This walk-through follows a nanobody, a small single-domain antibody, as it is altered step by step against a cupin domain-containing protein from a Gemmatimonadota bacterium. Cupins are a large family of proteins built around a small barrel of β-strands.

Target: MDHPISTPQHLAKLVDYQDGSVVSRVLFRGPGGTITLFAFAEGQGLSEHTNPNDAVVQILDGEVSIRIAETIHHVEEGGVLHLPPSVPHALLEGAPFKMLLTLLKVPPRED

The site lies on the strands of that barrel and the loops beside them. It mixes greasy residues (V22, V26, F38, L46, L101) with polar ones (S24, T34, T50, N51) and two positive charges, R29 and K105.

Starting nanobody: EVQLVESGGGVVQPGGSLRLSCVASRIPLRIMEVAWYRQTPGNQRDWLATIEQSGGTDYADSVKGRFTVSRDNAKNTVYLQMNSLRPEDTALYYCRDEVWDYWGQGTLVTVSS

The two are predicted to dock like this:
């Protein structure tokens, strides 16, 4: 069982751009959340959607405009942004970028 | 809204086969890591199989050799092929995206003579 971050790593080097595409790689998953690395090629984004969980986006390479509700946030390399639960957001198309997504999950109810 | 929708459940005799589908909306499947779970009443959801973004697969021991997970990125769909079904495979089957934690509503599989 290989674990991609069981030893020290340089985050941006763990994923490469693929022309015309978005590449992702899960770095860690557990009951409390996931950590996923993305590379968005030029012209790639994610259309408007919601998520019930808190998400934190950290830009590792390039830059991206992120719309949260009615506000556009321009996030450069090294920037961090919280995506609040249940608020519509989008990753706008533009220049290439790499990002780290940390999803903080609400624990499932015990039934 | 992002949705995962399962289909393909039904009633089948022991030894039979079913193919389940999980269709994703709004977010490209190729950047999801999709897993299949099943649940019987009064129990937690049990992990069955996972297909990674790269196409790599993994299976629980209880289904290895009988179940096969696959994907069709053009149709934004993940499949679970279930062969050699047993009565203990009777359950509600869910797909889940592990990256964004989206769940489907489930599709019922009943294996009975």
């Amino acid at each position: 069982m290989d674990h991609p971050i069981s030893t020290p790593q340089h985050l941006a080097k763990l994923v490469d751009y693929q022309d015309g595409s978005v590449v992702s790689r899960v770095l860690f998953r557990g009951p409390g959340g996931t950590i996923t690395l993305f590379a968005f090629a030029e012209g790639q984004g994610l259309s408007e959607h919601t998520n019930p969980n808190d998400a934190v986006v950290q830009i590792l390479d390039g830059e991206v405009s992120i719309r949260i509700a009615e506000t556009i946030h321009h996030v450069e390399e090294g920037g961090v942004l919280h995506l609040p639960p249940s608020v519509p957001h989008a990753l706008l198309e533009g220049a290439p970028f790499k990002m780290l997504l940390t999803l903080l999950k609400v624990p499932p109810r015990e039934d | 809204e992002v949705q995962l929708v399962e289909s393909g459940g039904g009633v089948v005799q022991p030894g039979g086969s079913l193919r389940l589908s999980c269709v994703a909306s709004r977010i490209p499947l190729r950047i999801m890591e999709v897993a299949w779970y099943r649940q019987t009443p009064g129990n937690q959801r049990d992990w069955l199989a996972t297909i990674e973004q790269s196409g790599g697969t993994d299976y629980a021991d209880s289904v290895k050799g009988r179940f096969t997970v696959s994907r069709d990125n053009a149709k934004n769909t993940v499949y679970l092929q279930m062969n050699s079904l047993r009565p203990e495979d009777t359950a509600l089957y869910y797909c889940r995206d592990e990256v964004w934690d989206y769940w489907g509503q489930g599709t019922l599989v009943t294996v009975s003579s």

Residues are counted straight along each chain, not by an antibody numbering scheme. The nanobody meets the target mainly through its first and third binding loops, CDR1 and CDR3, with a smaller part played by CDR2. Every structure here is a computed model, and every verdict on binding comes from a prediction of how good the interface looks, not from an experiment. Each trial alters the best design so far, and a change is kept only if the result ranks better.

Trial 1 makes the change R to H at position 30, in CDR1. The nanobody's arginine hydrogen-bonds to the target's S21. The variant ranks worse, so the starting design is kept. The model offers no trustworthy placement for the histidine; a likely reason is that this shorter side chain replaces arginine's long, charged one poorly.

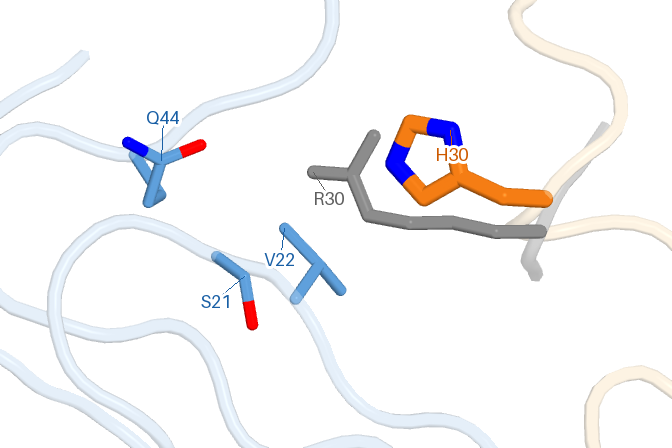
R to H at position 30, with the old side chain gray, the new one orange and the target's S21, V22 and Q44 blue. These views use one predicted model apiece and draw its polar contacts as dashes; the text counts only contacts that most of the models share.

Trial 2 turns to CDR3 with D to L at position 101. The nanobody's aspartate lies against the target's K105, its opposite in charge. With leucine the design ranks worse, and the start remains the best design so far. The new contacts cannot be read with confidence, but leucine has no charge to offer K105, which probably counts against it.

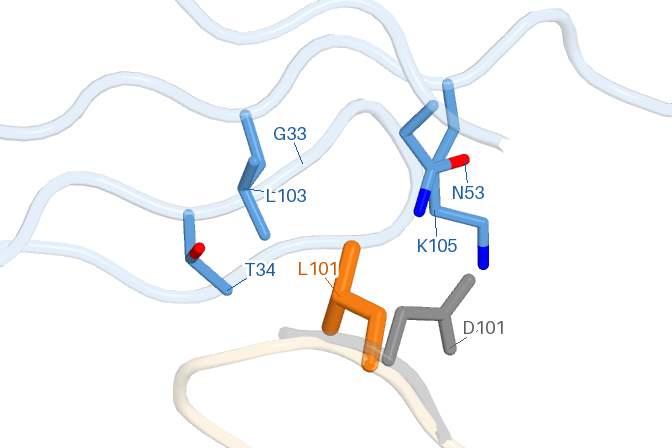
D to L at position 101, shown with the target's G33, T34, N53, L103 and K105.

Trial 3 tries D to S at the same position, where aspartate again starts out beside the target's K105. This one ranks far worse and is not carried forward. Serine's placement is uncertain too. It is polar but small and uncharged, so it probably gives up the charge attraction and offers little surface in return.

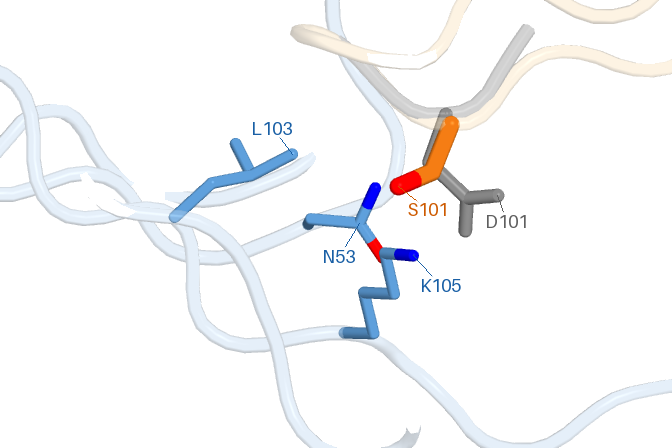
D to S at position 101, shown with the target's N53, L103 and K105.

Trial 4 moves one residue along, with Y to H at position 102. The nanobody's tyrosine uses its side chain to hydrogen-bond to the backbone of the target's T50 and to N51. The histidine version ranks worse, leaving the start in place. No reliable pose shows what histidine does instead. It keeps an aromatic ring but lacks tyrosine's hydroxyl, which may be what is missed.

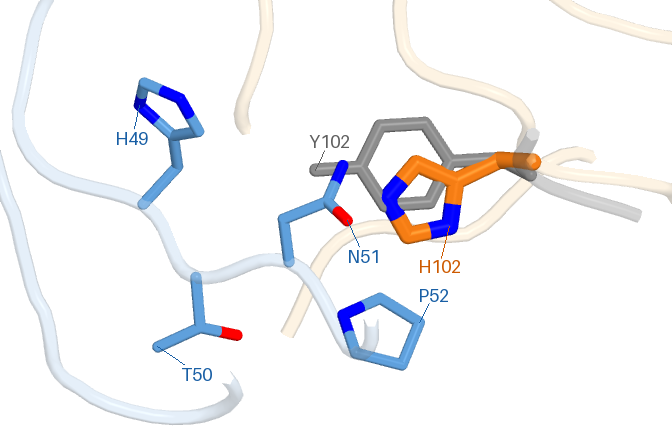
Y to H at position 102, shown with the target's H49, T50, N51 and P52.

Trial 5 combines two CDR3 changes, V to S at position 99 and Y to N at position 102. The valine touches the target's T36 and hydrogen-bonds through its own backbone to T34; the tyrosine holds T50 and N51 as before. The pair ranks far worse, and the start stands. Neither new side chain is placed dependably. Both are smaller than what they replace, so lost contact surface is a plausible cause, but the trial cannot divide the blame.

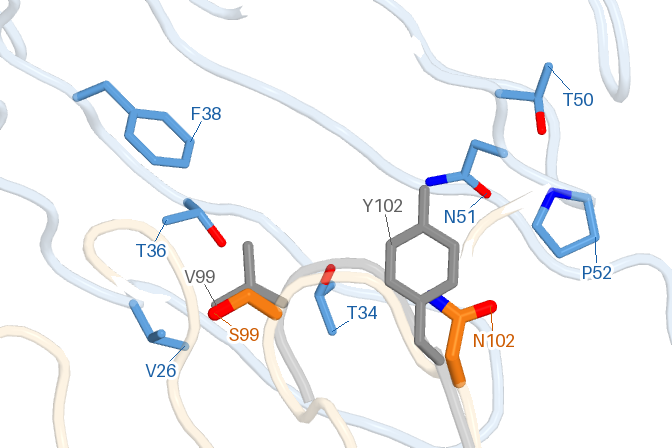
V to S at position 99 and Y to N at position 102, shown with the target's V26, T34, T36, F38, T50, N51 and P52.

Trial 6 also pairs two changes, R to K at position 26 in CDR1 and Y to R at position 102. The nanobody's R26 hydrogen-bonds to the backbone of the target's E48, while Y102 has its usual bonds to T50 and N51. The result ranks worse, so the start is still the one to build on. The modelled positions are too unsure to interpret. Lysine at least keeps the positive charge, whereas arginine at 102 loses the aromatic ring; which matters more is not separated here.

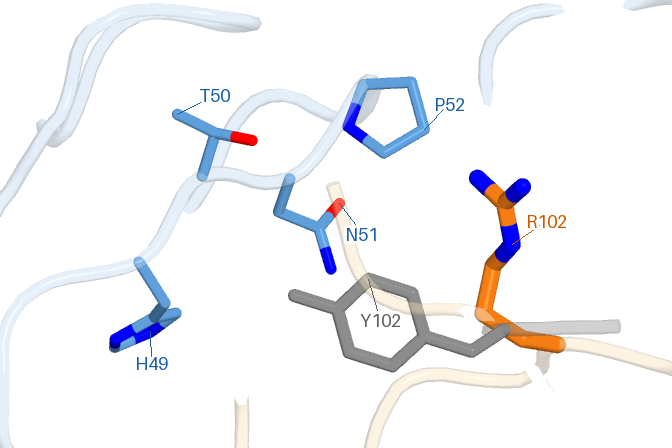
Y to R at position 102, shown with the target's H49, T50, N51 and P52.

Trial 7 makes the change W to L at position 100, at the center of CDR3. The nanobody's tryptophan lies over the target's F38, L46 and L101, and its backbone hydrogen-bonds to N51. The leucine design ranks better and becomes the best design so far. Leucine keeps the backbone bond but not the steady contacts with those three residues. Elsewhere, the nanobody's E1 now touches T50 and the backbone of R26 bonds to S47, while E33 loses V26. The contact list alone does not explain the gain; perhaps a smaller greasy side chain fits with less crowding.

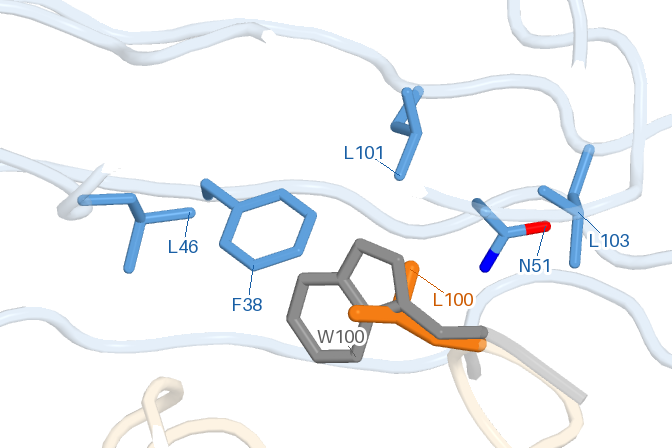
W to L at position 100, shown with the target's F38, L46, N51, L101 and L103.

Trial 8 builds on that leucine design with S to N at position 54, in CDR2. The serine has no lasting contact with the target. The variant ranks about the same, so it is not adopted. Asparagine finds no lasting contact either, and the small shifts elsewhere, E33 regaining V26 and V2 losing H49, come with no clear net effect.

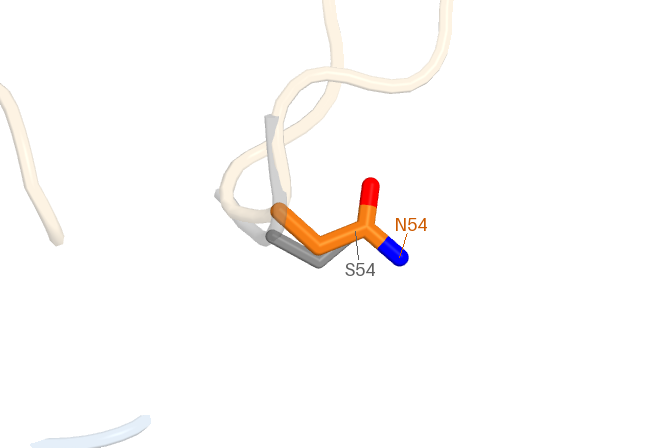
S to N at position 54, with no target residue close enough to be drawn.

Trial 9 returns to position 101 with D to M, now alongside L100. The aspartate still sits by the target's K105. The two designs rank about level, and the aspartate version is retained. Methionine reaches the target's G33, T34, N53 and L103 instead, and L100 gains L103. A long, greasy side chain may therefore make up for the lost charge.

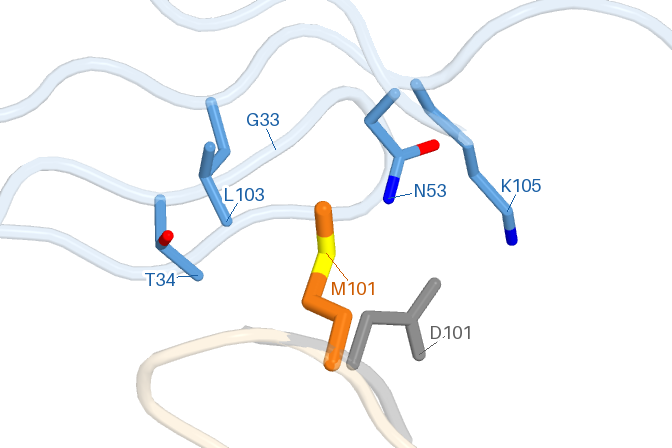
D to M at position 101, shown with the target's G33, T34, N53, L103 and K105.

Trial 10 joins P to K at position 28, in CDR1, with L to W at position 100. The nanobody's proline touches the target's L46, and L100 holds N51 through its backbone. Together they rank far worse, and the best design so far is unchanged. Tryptophan recovers F38, L46 and L101 and keeps the N51 backbone bond, but lysine finds no steady partner, and contacts from R26, I27 and Y102 disappear. Swapping greasy proline for a charge beside L46 may hurt, though the two changes are not tested apart here.

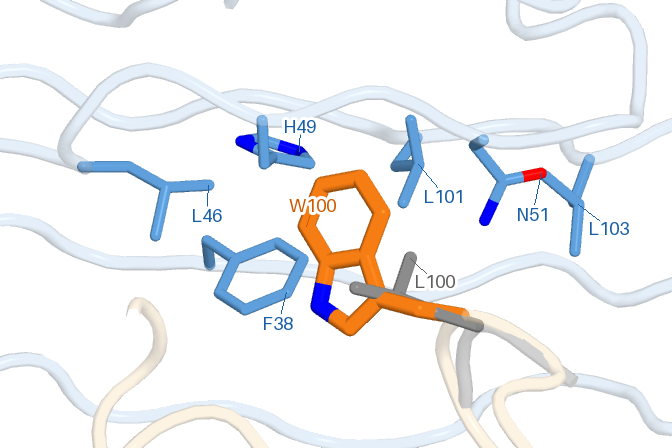
L to W at position 100, shown with the target's F38, L46, H49, N51, L101 and L103.

Trial 11 combines M to F at position 32, in CDR1, with E to G at position 98, in CDR3. The methionine has no steady contact, and the glutamate only grazes the target's R29 and T34. The double variant ranks better and is now the best design so far. Phenylalanine settles against F38, and E33 regains V26, while E1 lets go of T50 and I31 of F38. Two aromatic rings meeting is a plausible benefit, but glycine's share is unknown.

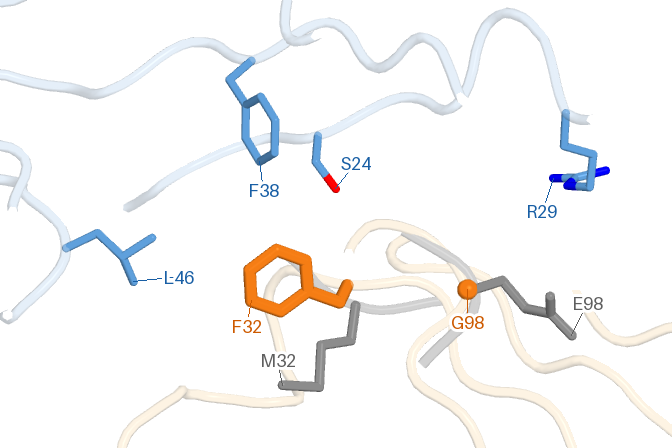
M to F at position 32 and E to G at position 98, shown with the target's S24, R29, F38 and L46.

Trial 12 starts from this double variant and makes the change E to H at position 33, in CDR1. The nanobody's glutamate touches the target's V26 and forms a salt bridge with R29. The histidine version ranks worse and is set aside. Histidine still touches V26 and gains a hydrogen bond to S24, but the salt bridge is gone, and that probably costs more than the new bond returns.

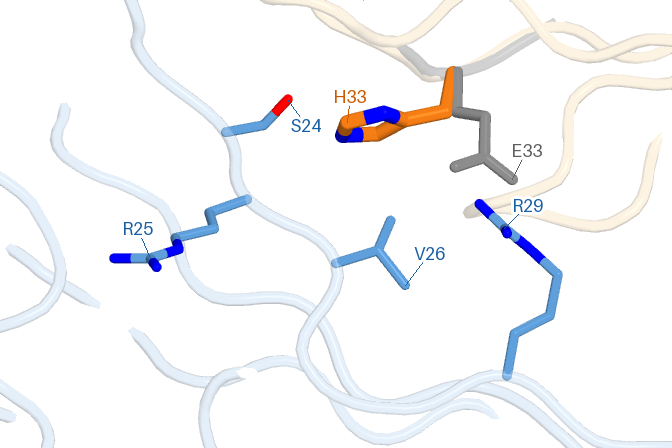
E to H at position 33, shown with the target's S24, R25, V26 and R29.

Trial 13 tests Y to V at position 102. The tyrosine hydrogen-bonds to T50's backbone and to N51, and also lies against N51. Valine ranks far worse, so tyrosine stays. Its pose is not dependable, but valine has neither an aromatic ring nor any side-chain group able to hydrogen-bond, which likely explains the drop.

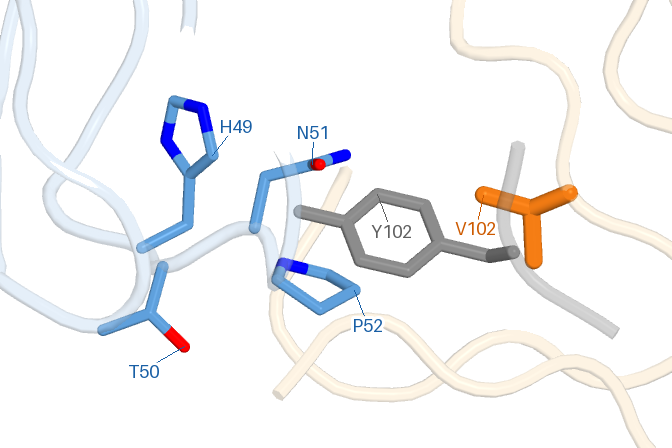
Y to V at position 102, shown with the target's H49, T50, N51 and P52.

Trial 14 makes the change E to K at position 52, in CDR2. The glutamate has no steady contact with the target. The lysine design ranks better and takes over as the best design so far. The new side chain forms a salt bridge with the target's D2. Reversing the charge plausibly turns an idle position into an attractive one.

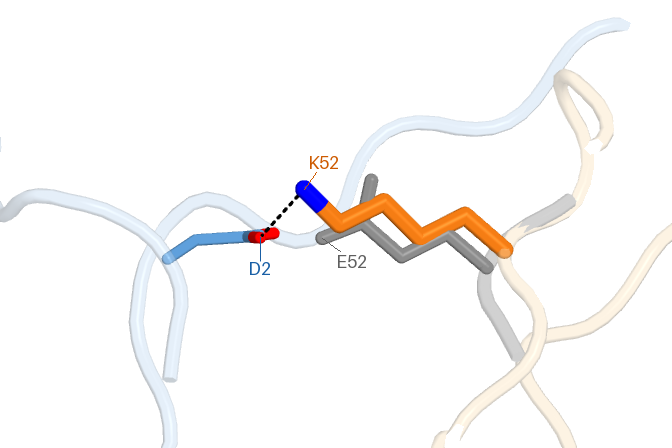
E to K at position 52, shown with the target's D2.

Trial 15 repeats S to N at position 54, this time with K52 present. The serine remains free of lasting contact. Once more the ranking is about the same, and serine is kept. Asparagine touches nothing steadily; Q53 next door picks up S24, with no evident benefit.

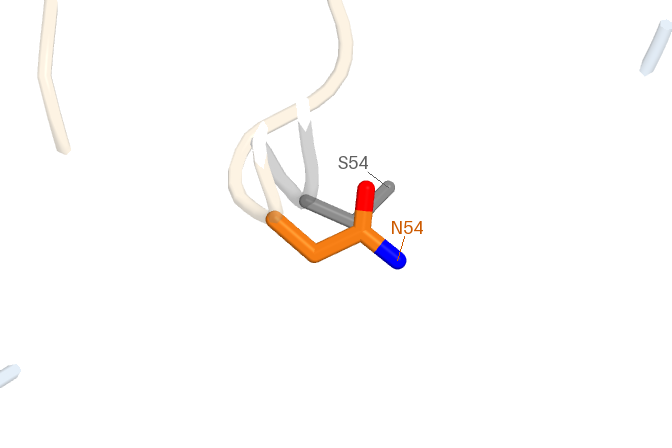
S to N at position 54 in the later design, with no target residue close enough to be drawn.

Trial 16 pairs R to S at position 96 with Y to K at position 102, both in CDR3. The nanobody's R96 sits near the target's R29 and K105, all positive, and Y102 holds T50 and N51. The pair ranks far worse and is dropped. Serine removes the charge clash but makes no steady contact. Lysine keeps the bond to T50's backbone yet loses N51, and I27, P28 and F32 lose contacts too. Losing tyrosine's ring probably contributes, though the changes are not separated.

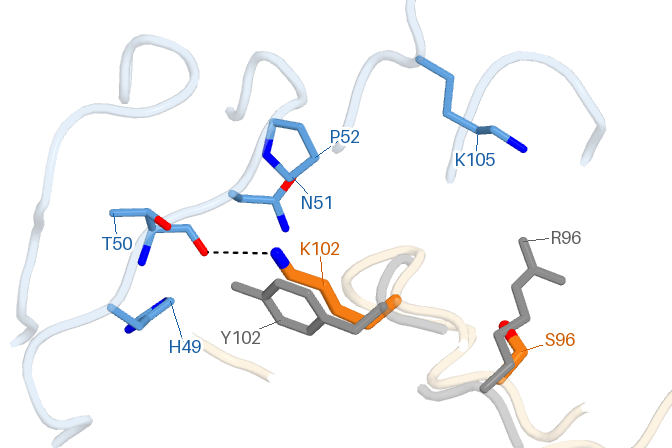
Y to K at position 102 and R to S at position 96, shown with the target's H49, T50, N51, P52 and K105.

Trial 17 makes the change L to H at position 100. The leucine's backbone hydrogen-bonds to the target's N51. Histidine ranks far worse, and leucine is kept. The model gives no clear view of the new contacts; a polar ring may suit this largely greasy neighborhood poorly.

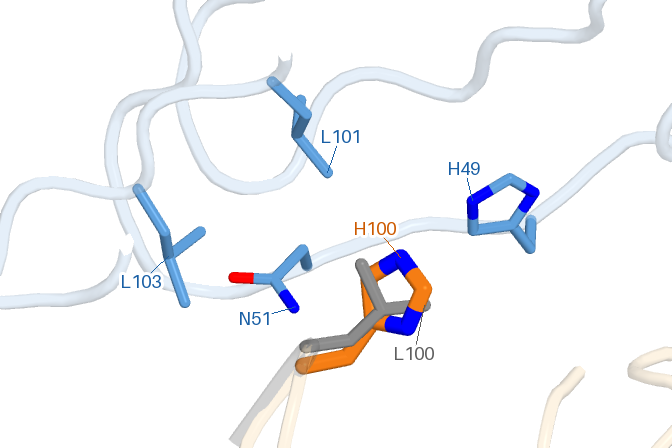
L to H at position 100, shown with the target's H49, N51, L101 and L103.

Trial 18 tries E to N at position 33. The glutamate touches V26 and pairs with R29, although it also sits near the target's D2, a like charge. Asparagine ranks far worse, so glutamate remains. Only a faint contact with V26 survives, and F32 loses L46. Asparagine is uncharged and cannot replace the salt bridge, the likeliest cause.

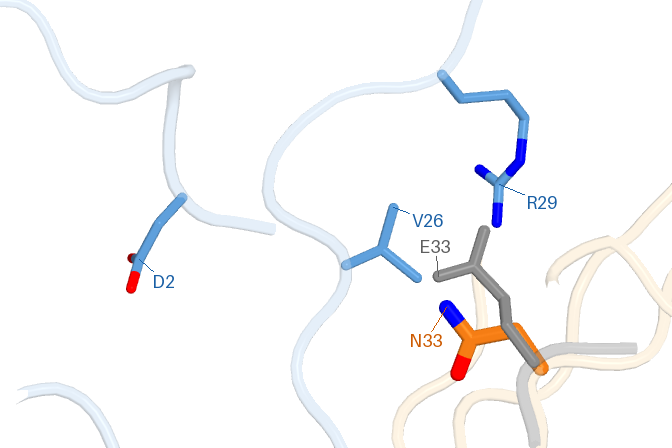
E to N at position 33, shown with the target's D2, V26 and R29.

Trial 19 makes the change L to T at position 100, where the backbone bond to N51 is again the old residue's steady contact. Threonine ranks far worse and is not adopted. Its contacts cannot be trusted, but it is smaller and more polar than leucine, which may weaken the fit.

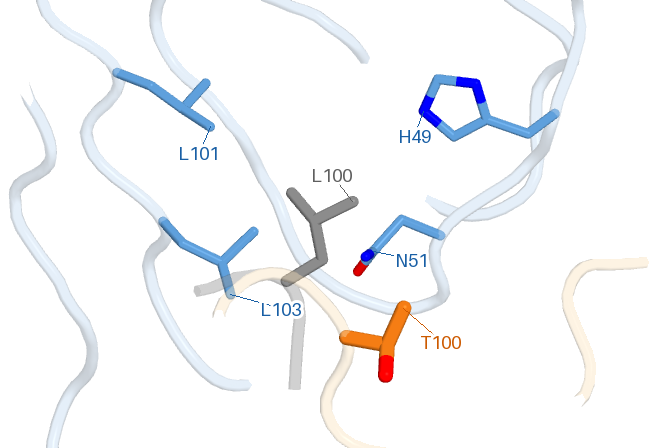
L to T at position 100, laid onto the earlier design's pose and shown with the target's H49, N51, L101 and L103.

The best design overall is therefore the one reached in trial 14, carrying L100, F32, G98 and K52. It ranks far better than the start, and its predicted interface is held with moderate confidence.

Final nanobody: EVQLVESGGGVVQPGGSLRLSCVASRIPLRIFEVAWYRQTPGNQRDWLATIKQSGGTDYADSVKGRFTVSRDNAKNTVYLQMNSLRPEDTALYYCRDGVLDYWGQGTLVTVSS

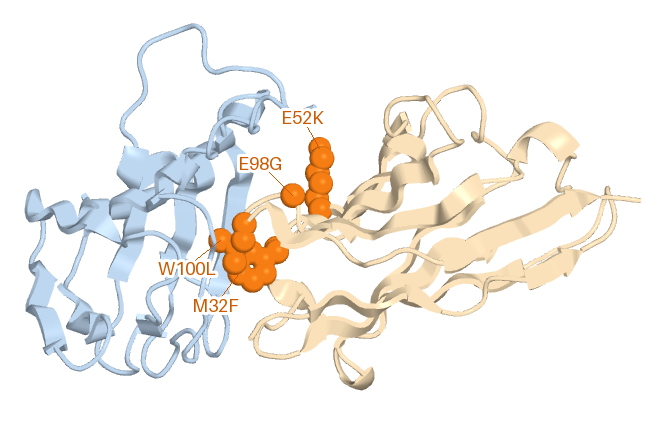
The whole final complex, with the target pale blue, the nanobody pale orange and the side chains that differ from the start as orange spheres.

What does this target want from a binder? The predictions favor a greasy, mid-sized side chain at position 100: leucine ranks above tryptophan, and histidine and threonine fall far below leucine. At 102 they favor tyrosine, whose ring and hydroxyl together serve T50 and N51; all five replacements rank lower, though three were tested alongside other changes. At 33 they favor a negative charge to pair with R29, and at 52 a positive one to meet D2. Position 101 suits aspartate near K105; methionine does about as well beside L100, while leucine and serine rank lower beside W100. Phenylalanine at 32, reaching F38 and L46, looks promising, but it arrived together with G98, so its own value is unproven. Arginine at 30 ranks above histidine, and position 54 seems indifferent to serine or asparagine. The main things to avoid are losing the charge at 33, trimming the tyrosine at 102 and placing polar side chains at 100. More contacts do not guarantee a better ranking, as the tryptophan at 100 shows.